# Mutating a minibinder against CutA

The target was the divalent-cation tolerance protein CutA from Rhodobacterales, in a sequence that may represent a single domain: MPLVAFLVNCPDADTADAIADALIAARLVACSNRHAPIRSRYRWQGEIETAEEHPLLLKTRPDLADRVEAEIARLHPYDVPPILRMTMQANAAYLDWIAAETTA

The starting design was a minibinder of 92 residues: GKSLRELIEAFAGDASPENKAELSAAFKERFRDEPFHLSLYREPDGEPRFAIMVRDPSGRFLPDPAPSDGDIYVIKIRTAEELIAALEELLR

Here is the predicted structure of the unmutated complex.
Amino acid sequence: MPLVAFLVNCPDADTADAIADALIAARLVACSNRHAPIRSRYRWQGEIETAEEHPLLLKTRPDLADRVEAEIARLHPYDVPPILRMTMQANAAYLDWIAAETTA
Amino acid sequence: GKSLRELIEAFAGDASPENKAELSAAFKERFRDEPFHLSLYREPDGEPRFAIMVRDPSGRFLPDPAPSDGDIYVIKIRTAEELIAALEELLR
């Protein structure tokens, strides 16, 4: 059985933490990992732009994935937030823990 | 030093890293005891944007329809005038 992870870039650490805390409190995700700040580069109007971003990794069970994505989108400050979904395998004990923490 | 209103207007006119840092620090100090966080960013077209993130157990600033327990709320704001108005409403 797989898990679903979301990788979401945020504009600052407090934003990432606020989203993670809300989702954990709602038992929509089992845990979060806020990674070190990154330097994002992208093309805009012919120029390469740079921004600092704060990646947030969220893990949940597959049947909650659509609800989690919707809630991330509601809370995220960007007009078009980058919400990447990944299906991942993990050891059975970890999958059991994720299931337990996402059950009301 | 500059007032919070002056810092908001400065960021709205020029979303530079320096203006972002100054406004962010001033907002955090002014609302250090309140459950408010100000997210500041630029759209790819360069337009400054604001969002107030609130964990609101009091219910003073609820979205429509009503939230669930422990909800965090986000007020997306496009202009300095809208941000100032939103802050004035929160302080009433």
């Amino acid at each position: 059985m797989p898990l679903v992870a979301f990788l979401v870039n945020c504009p600052d650490a407090d934003t990432a933490d606020a989203i993670a805390d809300a989702l954990i409190a709602a038992r929509l995700v089992a845990c979060s990992n806020r990674h070190a700040p990154i330097r994002s580069r992208y093309r805009w109007q012919g120029e390469i732009e740079t921004a600092e971003e704060h990646p947030l990794l969220l893990k949940t069970r597959p049947d909650l994935a659509d609800r989690v994505e919707a809630e991330i989108a509601r809370l995220h400050p960007y007009d078009v937030p980058p919400i990447l979904r990944m299906t991942m395998q993990a050891n059975a004990a970890y999958l059991d823990w994720i299931a337990a923490e996402t059950t009301a | 030093g500059k007032s919070l209103r002056e810092l908001i207007e400065a960021f709205a006119g020029d979303a530079s890293p320096e203006n972002k840092a100054e406004l962010s620090a001033a907002f955090k100090e002014r609302f250090r005891d309140e459950p408010f966080h100000l997210s500041l960013y630029r759209e790819p077209d360069g337009e400054p944007r604001f969002a107030i993130m609130v964990r609101d157990p009091s219910g003073r600033f609820l979205p429509d329809p009503a939230p669930s327990d422990g909800d965090i709320y986000v007020i997306k704001i496009r202009t300095a005038e809208e941000l100032i108005a939103a802050l004035e409403e929160l302080l009433r």

The site on CutA combined nonpolar helix residues (Ala18, Ala22, Leu75) with a loop running through His76, Pro77, Tyr78 and Asp79. Polar groups such as Asp12, Asp14, Thr15, Glu71 and Arg74 accompanied them. The binder met this surface mainly with three strands, the first carrying its positions 37 to 43, the second 49 to 55 and the third 72 to 76.

All structures and binding effects described here were predicted by computation, and none should be taken as an experimental result. In each round, a script mutated the current lead, meaning the best design up to that point.

Round 1. S39A and M53I were made together. The binder's Ser39 had hydrogen-bonded to target Thr15 and rested against Pro77, while its Met53 lay on Thr15 and Ala18. Predicted affinity was about the same, so the starting design remained the current lead. Ala39 kept only the Pro77 contact and Ile53 only the Thr15 contact, and binder Arg42 gained a salt bridge to target Glu49. The serine's hydrogen bond seemed dispensable, although gains and losses may have cancelled.

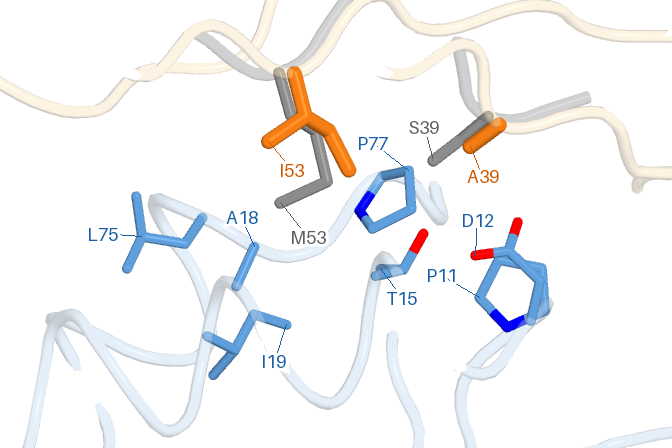
S39A and M53I near target Thr15, Ala18 and Pro77, with old side chains in gray, new ones in orange and target residues in blue. These views use one predicted model apiece and draw its polar contacts as dashes; a bond that most other predictions lack is treated as absent in the text.

Round 2. Y41M replaced a first-strand tyrosine that lay against target Pro77 and Tyr78 and hydrogen-bonded to the Pro77 backbone. The variant ranked about level with the current lead and was not kept. Met41 touched both residues and Pro11 too. Binder Arg42 and Arg49 gained salt bridges to target Glu49 and Asp79, while binder Pro44 lost its backbone hydrogen bond to target Trp44. A flexible nonpolar chain could apparently stand in for the ring.

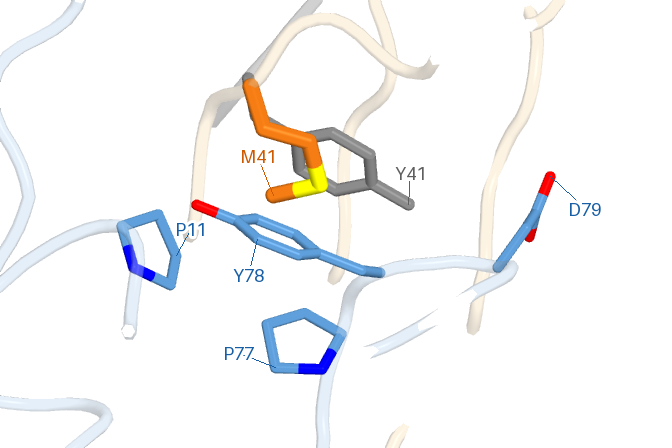
Y41M beside target Pro11, Pro77, Tyr78 and Asp79.

Round 3. S39W put tryptophan in place of the binder serine that contacted target Thr15 and Pro77. It was predicted to impair binding and was dropped. The binder could no longer be placed reliably on CutA, leaving no contacts to interpret. Plausibly, the rigid double ring needed more room than this spot offered.

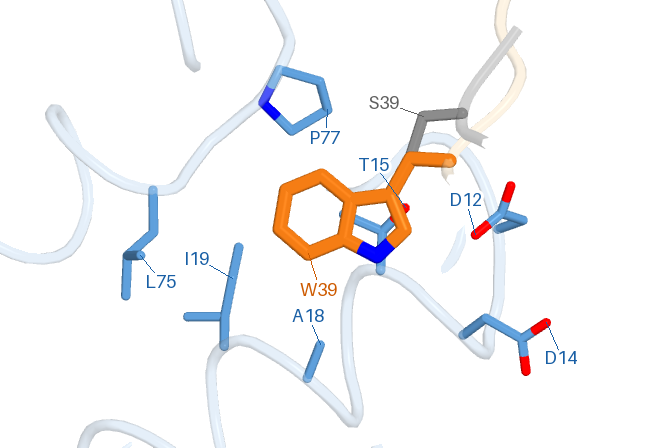
S39W with target Asp12, Thr15, Ala18 and Pro77.

Round 4. S39A returned, now paired with V74T. Binder Ser39 had contacted target Thr15 and Pro77, and Val74, on the third strand, had leaned on target Leu75. The pair ranked better, and both mutations entered the current lead. Ala39 stayed against Pro77, while Thr74 preserved the Leu75 contact and added a hydrogen bond to its backbone. Binder Arg42 also paired with target Glu49, and binder Arg55 reached target Asp21. Threonine offers a hydroxyl on a valine-like shape, which may suit an exposed backbone, but neither mutation was tested alone.

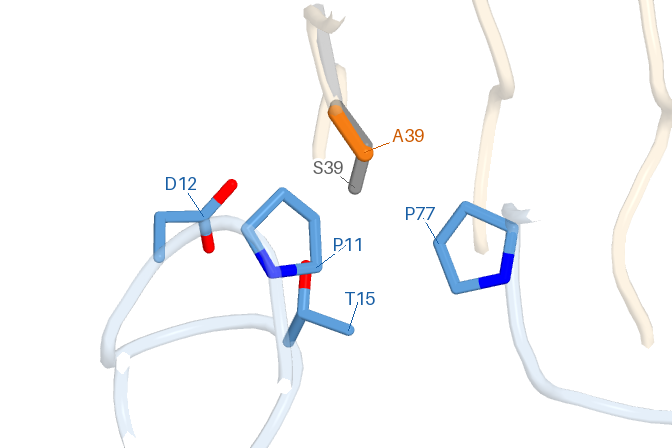
S39A next to target Pro11, Asp12, Thr15 and Pro77.

Round 5. A39R and Y73F changed the binder alanine on target Pro77 and a third-strand tyrosine that only grazed target Arg74 and Leu75. Predicted affinity was far lower, and the current lead stood. No trustworthy bound arrangement emerged. Fitting a long, charged arginine against proline could be costly, though the loss of the tyrosine hydroxyl may also have mattered.

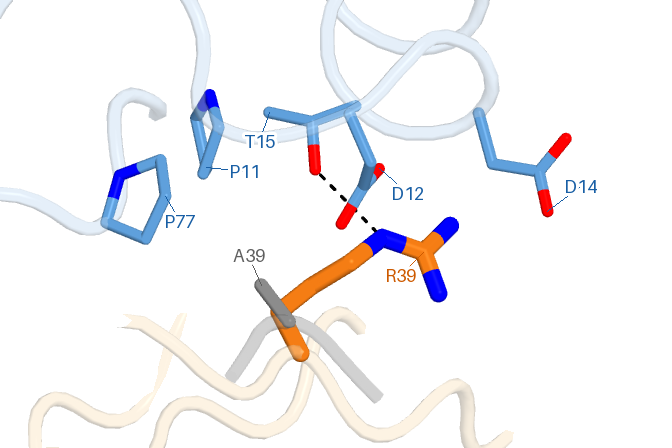
A39R with target Asp12, Asp14, Thr15 and Pro77.

Round 6. E43N came with A51M. Binder Glu43 had lain against target Asp79 and hydrogen-bonded to its backbone despite their shared negative charge, while binder Ala51 touched target Pro77. This design ranked far worse and was discarded. Its placement on the target was too uncertain to read. The shorter asparagine may have missed the backbone, or methionine may have crowded Pro77.

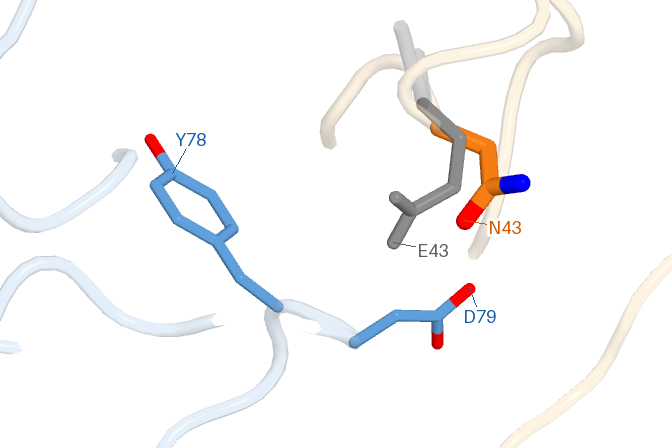
E43N alongside target Tyr78 and Asp79.

Round 7. R49E and R55M removed two arginines from the binder's second strand. Arg49 had just brushed target Asp79, whereas Arg55 lay against target Asp21 and hydrogen-bonded to its backbone. Together they were predicted to impair binding, so neither was retained. Glu49 brought a negative charge close to Asp79, and Met55 contacted target Ala18 instead of Asp21. Repulsion, the missing hydrogen bond or both could have been responsible.

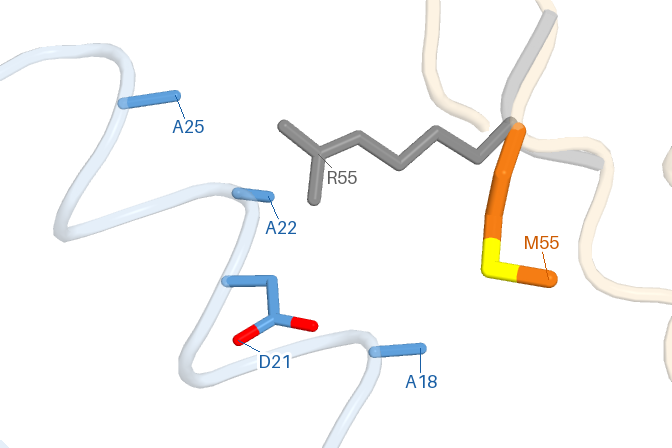
R55M near target Ala18, Asp21, Ala22 and Ala25.

Round 8. I72V and Y73D altered neighbors on the third strand. Binder Ile72 had covered target Ala18, Ala22 and Leu75 and made a backbone hydrogen bond to Arg74, while binder Tyr73 had little contact with CutA. Predicted affinity came out lower, leaving the current lead in place. Val72 lost the Ala18 contact, binder Arg55 left target Asp21, and Asp73 formed a salt bridge with target Arg74. That new charge pair perhaps could not offset thinner packing, or aspartate's generally poor fit in strands.

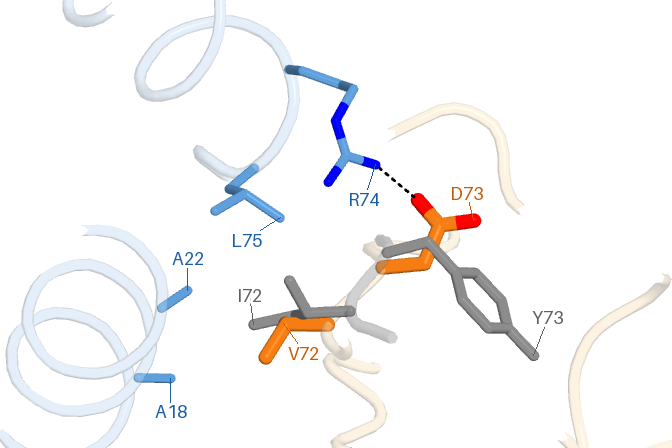
I72V and Y73D with target Ala18, Ala22, Arg74 and Leu75.

Round 9. Y41L and Y73S replaced two binder tyrosines, the first engaged with target Pro77 and Tyr78, the second skimming Arg74 and Leu75. The result ranked worse and was set aside. Leu41 contacted target Pro11, Pro77 and Tyr78 without the old hydrogen bond, and Ser73 hardly reached Arg74. Binder Met53 and Arg55 lost their packing against target Ala18 and Asp21, respectively. Tyr73 may have supported the binder's own fold, but the two effects could not be separated.

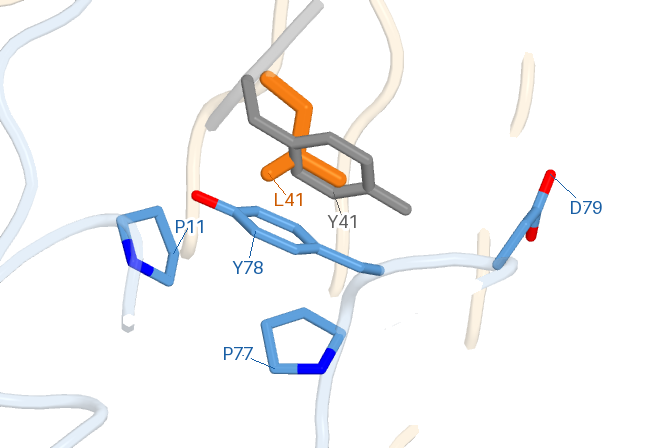
Y41L beside target Pro11, Pro77 and Tyr78.

Round 10. L38R changed a first-strand leucine that made only glancing contact with target Asp12. It was predicted to impair binding severely and was rejected. The complex could not be modelled with confidence, and so slight an original contact did not explain the drop. Because side chains alternate sides along a strand, Leu38 probably faced the binder's core, where a charge would be disruptive.

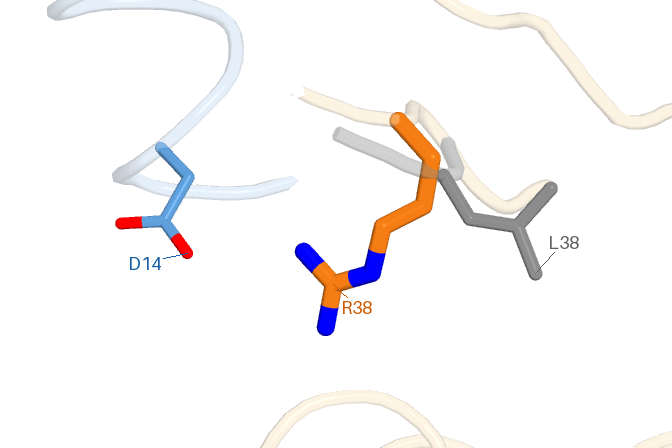
L38R and target Asp14.

Round 11. K76M replaced a third-strand lysine that lay along target Pro77 and hydrogen-bonded to the backbones of His76 and Tyr78. Predicted affinity was much lower, so the lysine stayed. No dependable binding geometry was found. Methionine has a similar reach but cannot donate hydrogen bonds from its side chain, suggesting that the lysine's amino group anchored the binder to this loop's carbonyls.

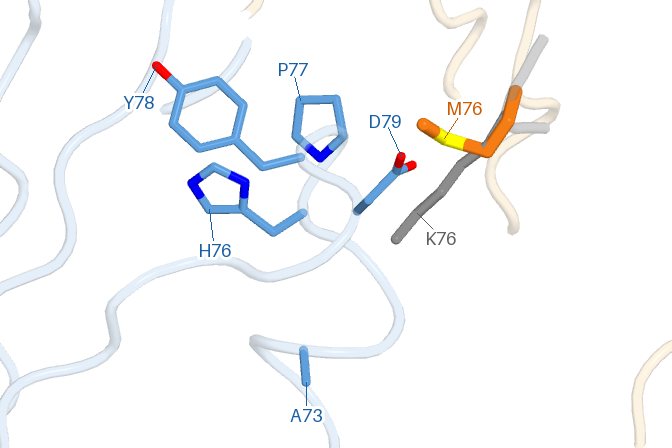
K76M with target His76, Pro77, Tyr78 and Asp79.

Round 12. P44R changed a binder loop proline that rested on target Trp44 and hydrogen-bonded to it through the binder's backbone. The mutation was predicted to improve binding and joined the current lead. Arg44 retained the hydrogen bond but not the packing, so the contacts offered no clear explanation. Freeing the loop from proline's constraint may have let it settle more comfortably.

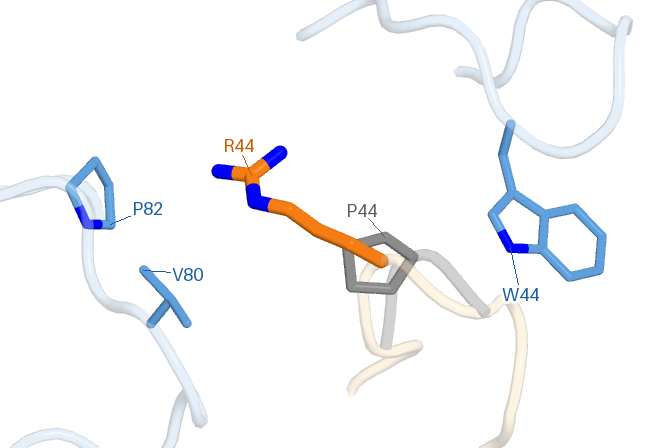
P44R near target Trp44, Val80 and Pro82.

Round 13. Y41S exchanged the binder tyrosine on target Pro77 and Tyr78 for serine. Predicted affinity was essentially unchanged, and the mutation was not carried forward. Ser41 touched only Tyr78, while binder Arg49 gained packing and a salt bridge with target Asp79. Either that compensated, or the tyrosine's ring and hydrogen bond had contributed little.

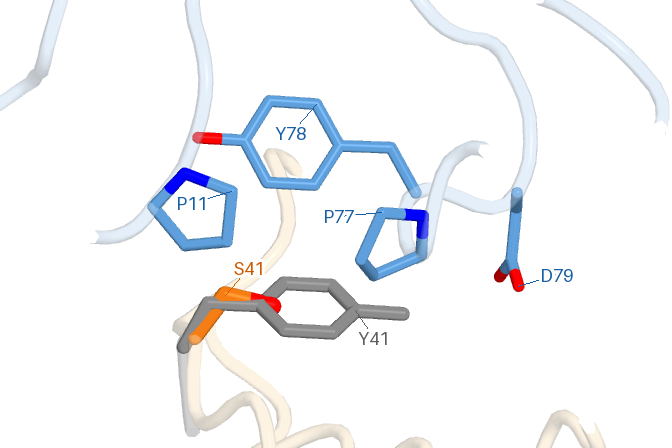
Y41S next to target Pro77, Tyr78 and Asp79.

Round 14. Y41F was combined with G70T. Binder Tyr41 still contacted target Pro77 and Tyr78, whereas Gly70, in a binder loop, had no consistent partner on CutA. Predicted affinity was higher, and this design became the current lead. Phe41 lay against target Pro11, Pro77 and Tyr78. Thr70 touched target Ala22 and Glu71 and hydrogen-bonded to Glu71 and Arg74. Nearby, binder Ser68 engaged target Arg74 and binder Asp69 met target Leu28, although binder Arg55 lost its packing on Asp21. Drawing the loop into the interface was a plausible benefit, but the gain could be assigned only to the pair.

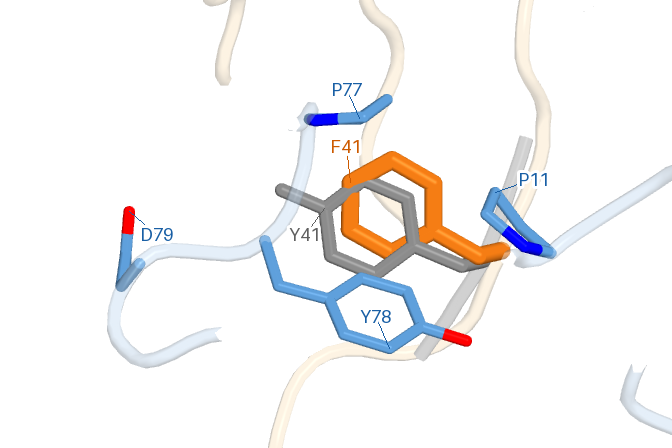
Y41F with target Pro11, Pro77, Tyr78 and Asp79.

Round 15. R44W and T74F introduced two aromatic side chains. Binder Arg44 by now touched target Trp44 and Val80 and kept its backbone hydrogen bond, while binder Thr74 lay on target Leu75 and bonded to its backbone. The variant ranked worse and was abandoned. The new tryptophan touched only Val80, and Phe74 spread across target Thr15, Leu75 and Pro77. Both hydrogen bonds vanished, and binder Ala39 and Ala51 lost contact with Pro77. Despite some new contacts elsewhere, the added bulk may have pushed the strands out of position.

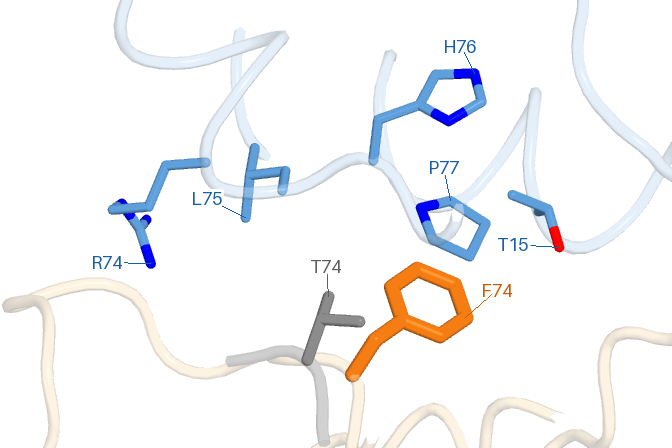
T74F near target Thr15, Leu75 and Pro77.

Round 16. A39L enlarged the first-strand alanine that touched target Pro77. It ranked better and was adopted into the current lead. Leu39 reached both Thr15 and Pro77. Polar contacts shifted as well: binder Lys20 formed a salt bridge with target Asp12, binder His37 moved its hydrogen bond from Asp12 to Asp14, and binder Lys28 lost its bridge to Asp14. Leucine likely filled space left by alanine or serine, without tryptophan's bulk or arginine's charge.

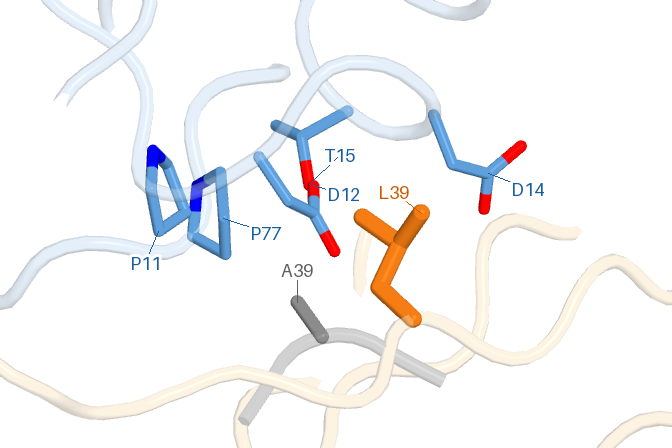
A39L beside target Asp12, Asp14, Thr15 and Pro77.

Round 17. E43A removed the binder glutamate that lay against target Tyr78 and the like-charged Asp79, hydrogen-bonding to the latter's backbone. Predicted affinity was far lower, and the glutamate was kept. Ala43 made no lasting contact with CutA. Binder His37 and Lys76 lost hydrogen bonds to target Asp14 and His76, respectively, and binder Arg44 no longer rested on target Trp44. The glutamate's contacts apparently outweighed any repulsion and helped seat the wider interface.

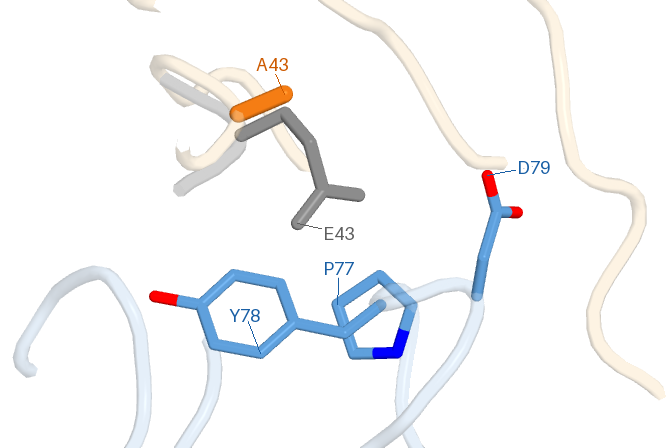
E43A with target Pro77, Tyr78 and Asp79.

The best design overall came from round 16. It carried S39L, Y41F, P44R, G70T and V74T, ranked far better than the start and had a confidently predicted interface.

Its sequence was: GKSLRELIEAFAGDASPENKAELSAAFKERFRDEPFHLLLFRERDGEPRFAIMVRDPSGRFLPDPAPSDTDIYTIKIRTAEELIAALEELLR

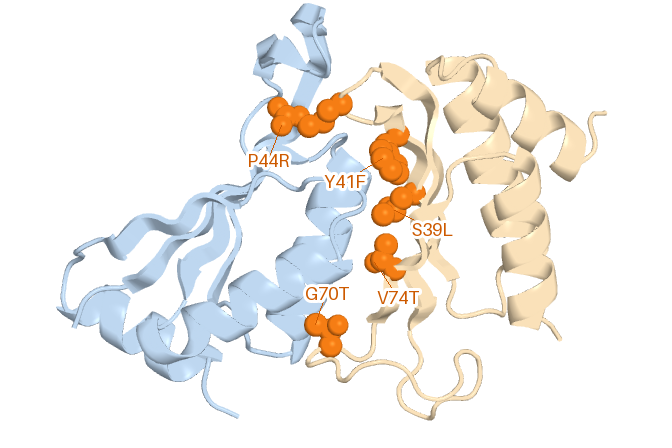
The whole final complex, with CutA in pale blue, the binder in pale orange and side chains that differ from the start as orange spheres.

The predictions favored a binder that held the backbone of CutA from Leu75 to Asp79 with polar side chains. Binder Lys76 and Glu43 had the clearest support, since replacing either alone sharply lowered predicted affinity. Thr74 bonded to the same stretch, though it was only ever changed alongside another position.

Around these anchors, the predictions favored medium-sized nonpolar side chains: leucine at binder position 39 against target Thr15 and Pro77 and, less certainly, isoleucine at 72 over Ala22 and Leu75. Position 41 was permissive, with methionine and serine each roughly matching tyrosine. Arginine was preferred to proline at 44, and in the final model it lay against target Tyr42, Trp44 and Tyr78 and formed a salt bridge with Glu53. A polar binder loop at 68 to 70 extended the interface to target Glu71 and Arg74.

The predictions argued against tryptophan at binder position 39, arginine at 38, and stripping the polar ends from 43 or 76. Paired mutations gave less certain warnings against arginine at 39, extra bulk at 51 or 74, an acid at 49 and small polar residues at 73.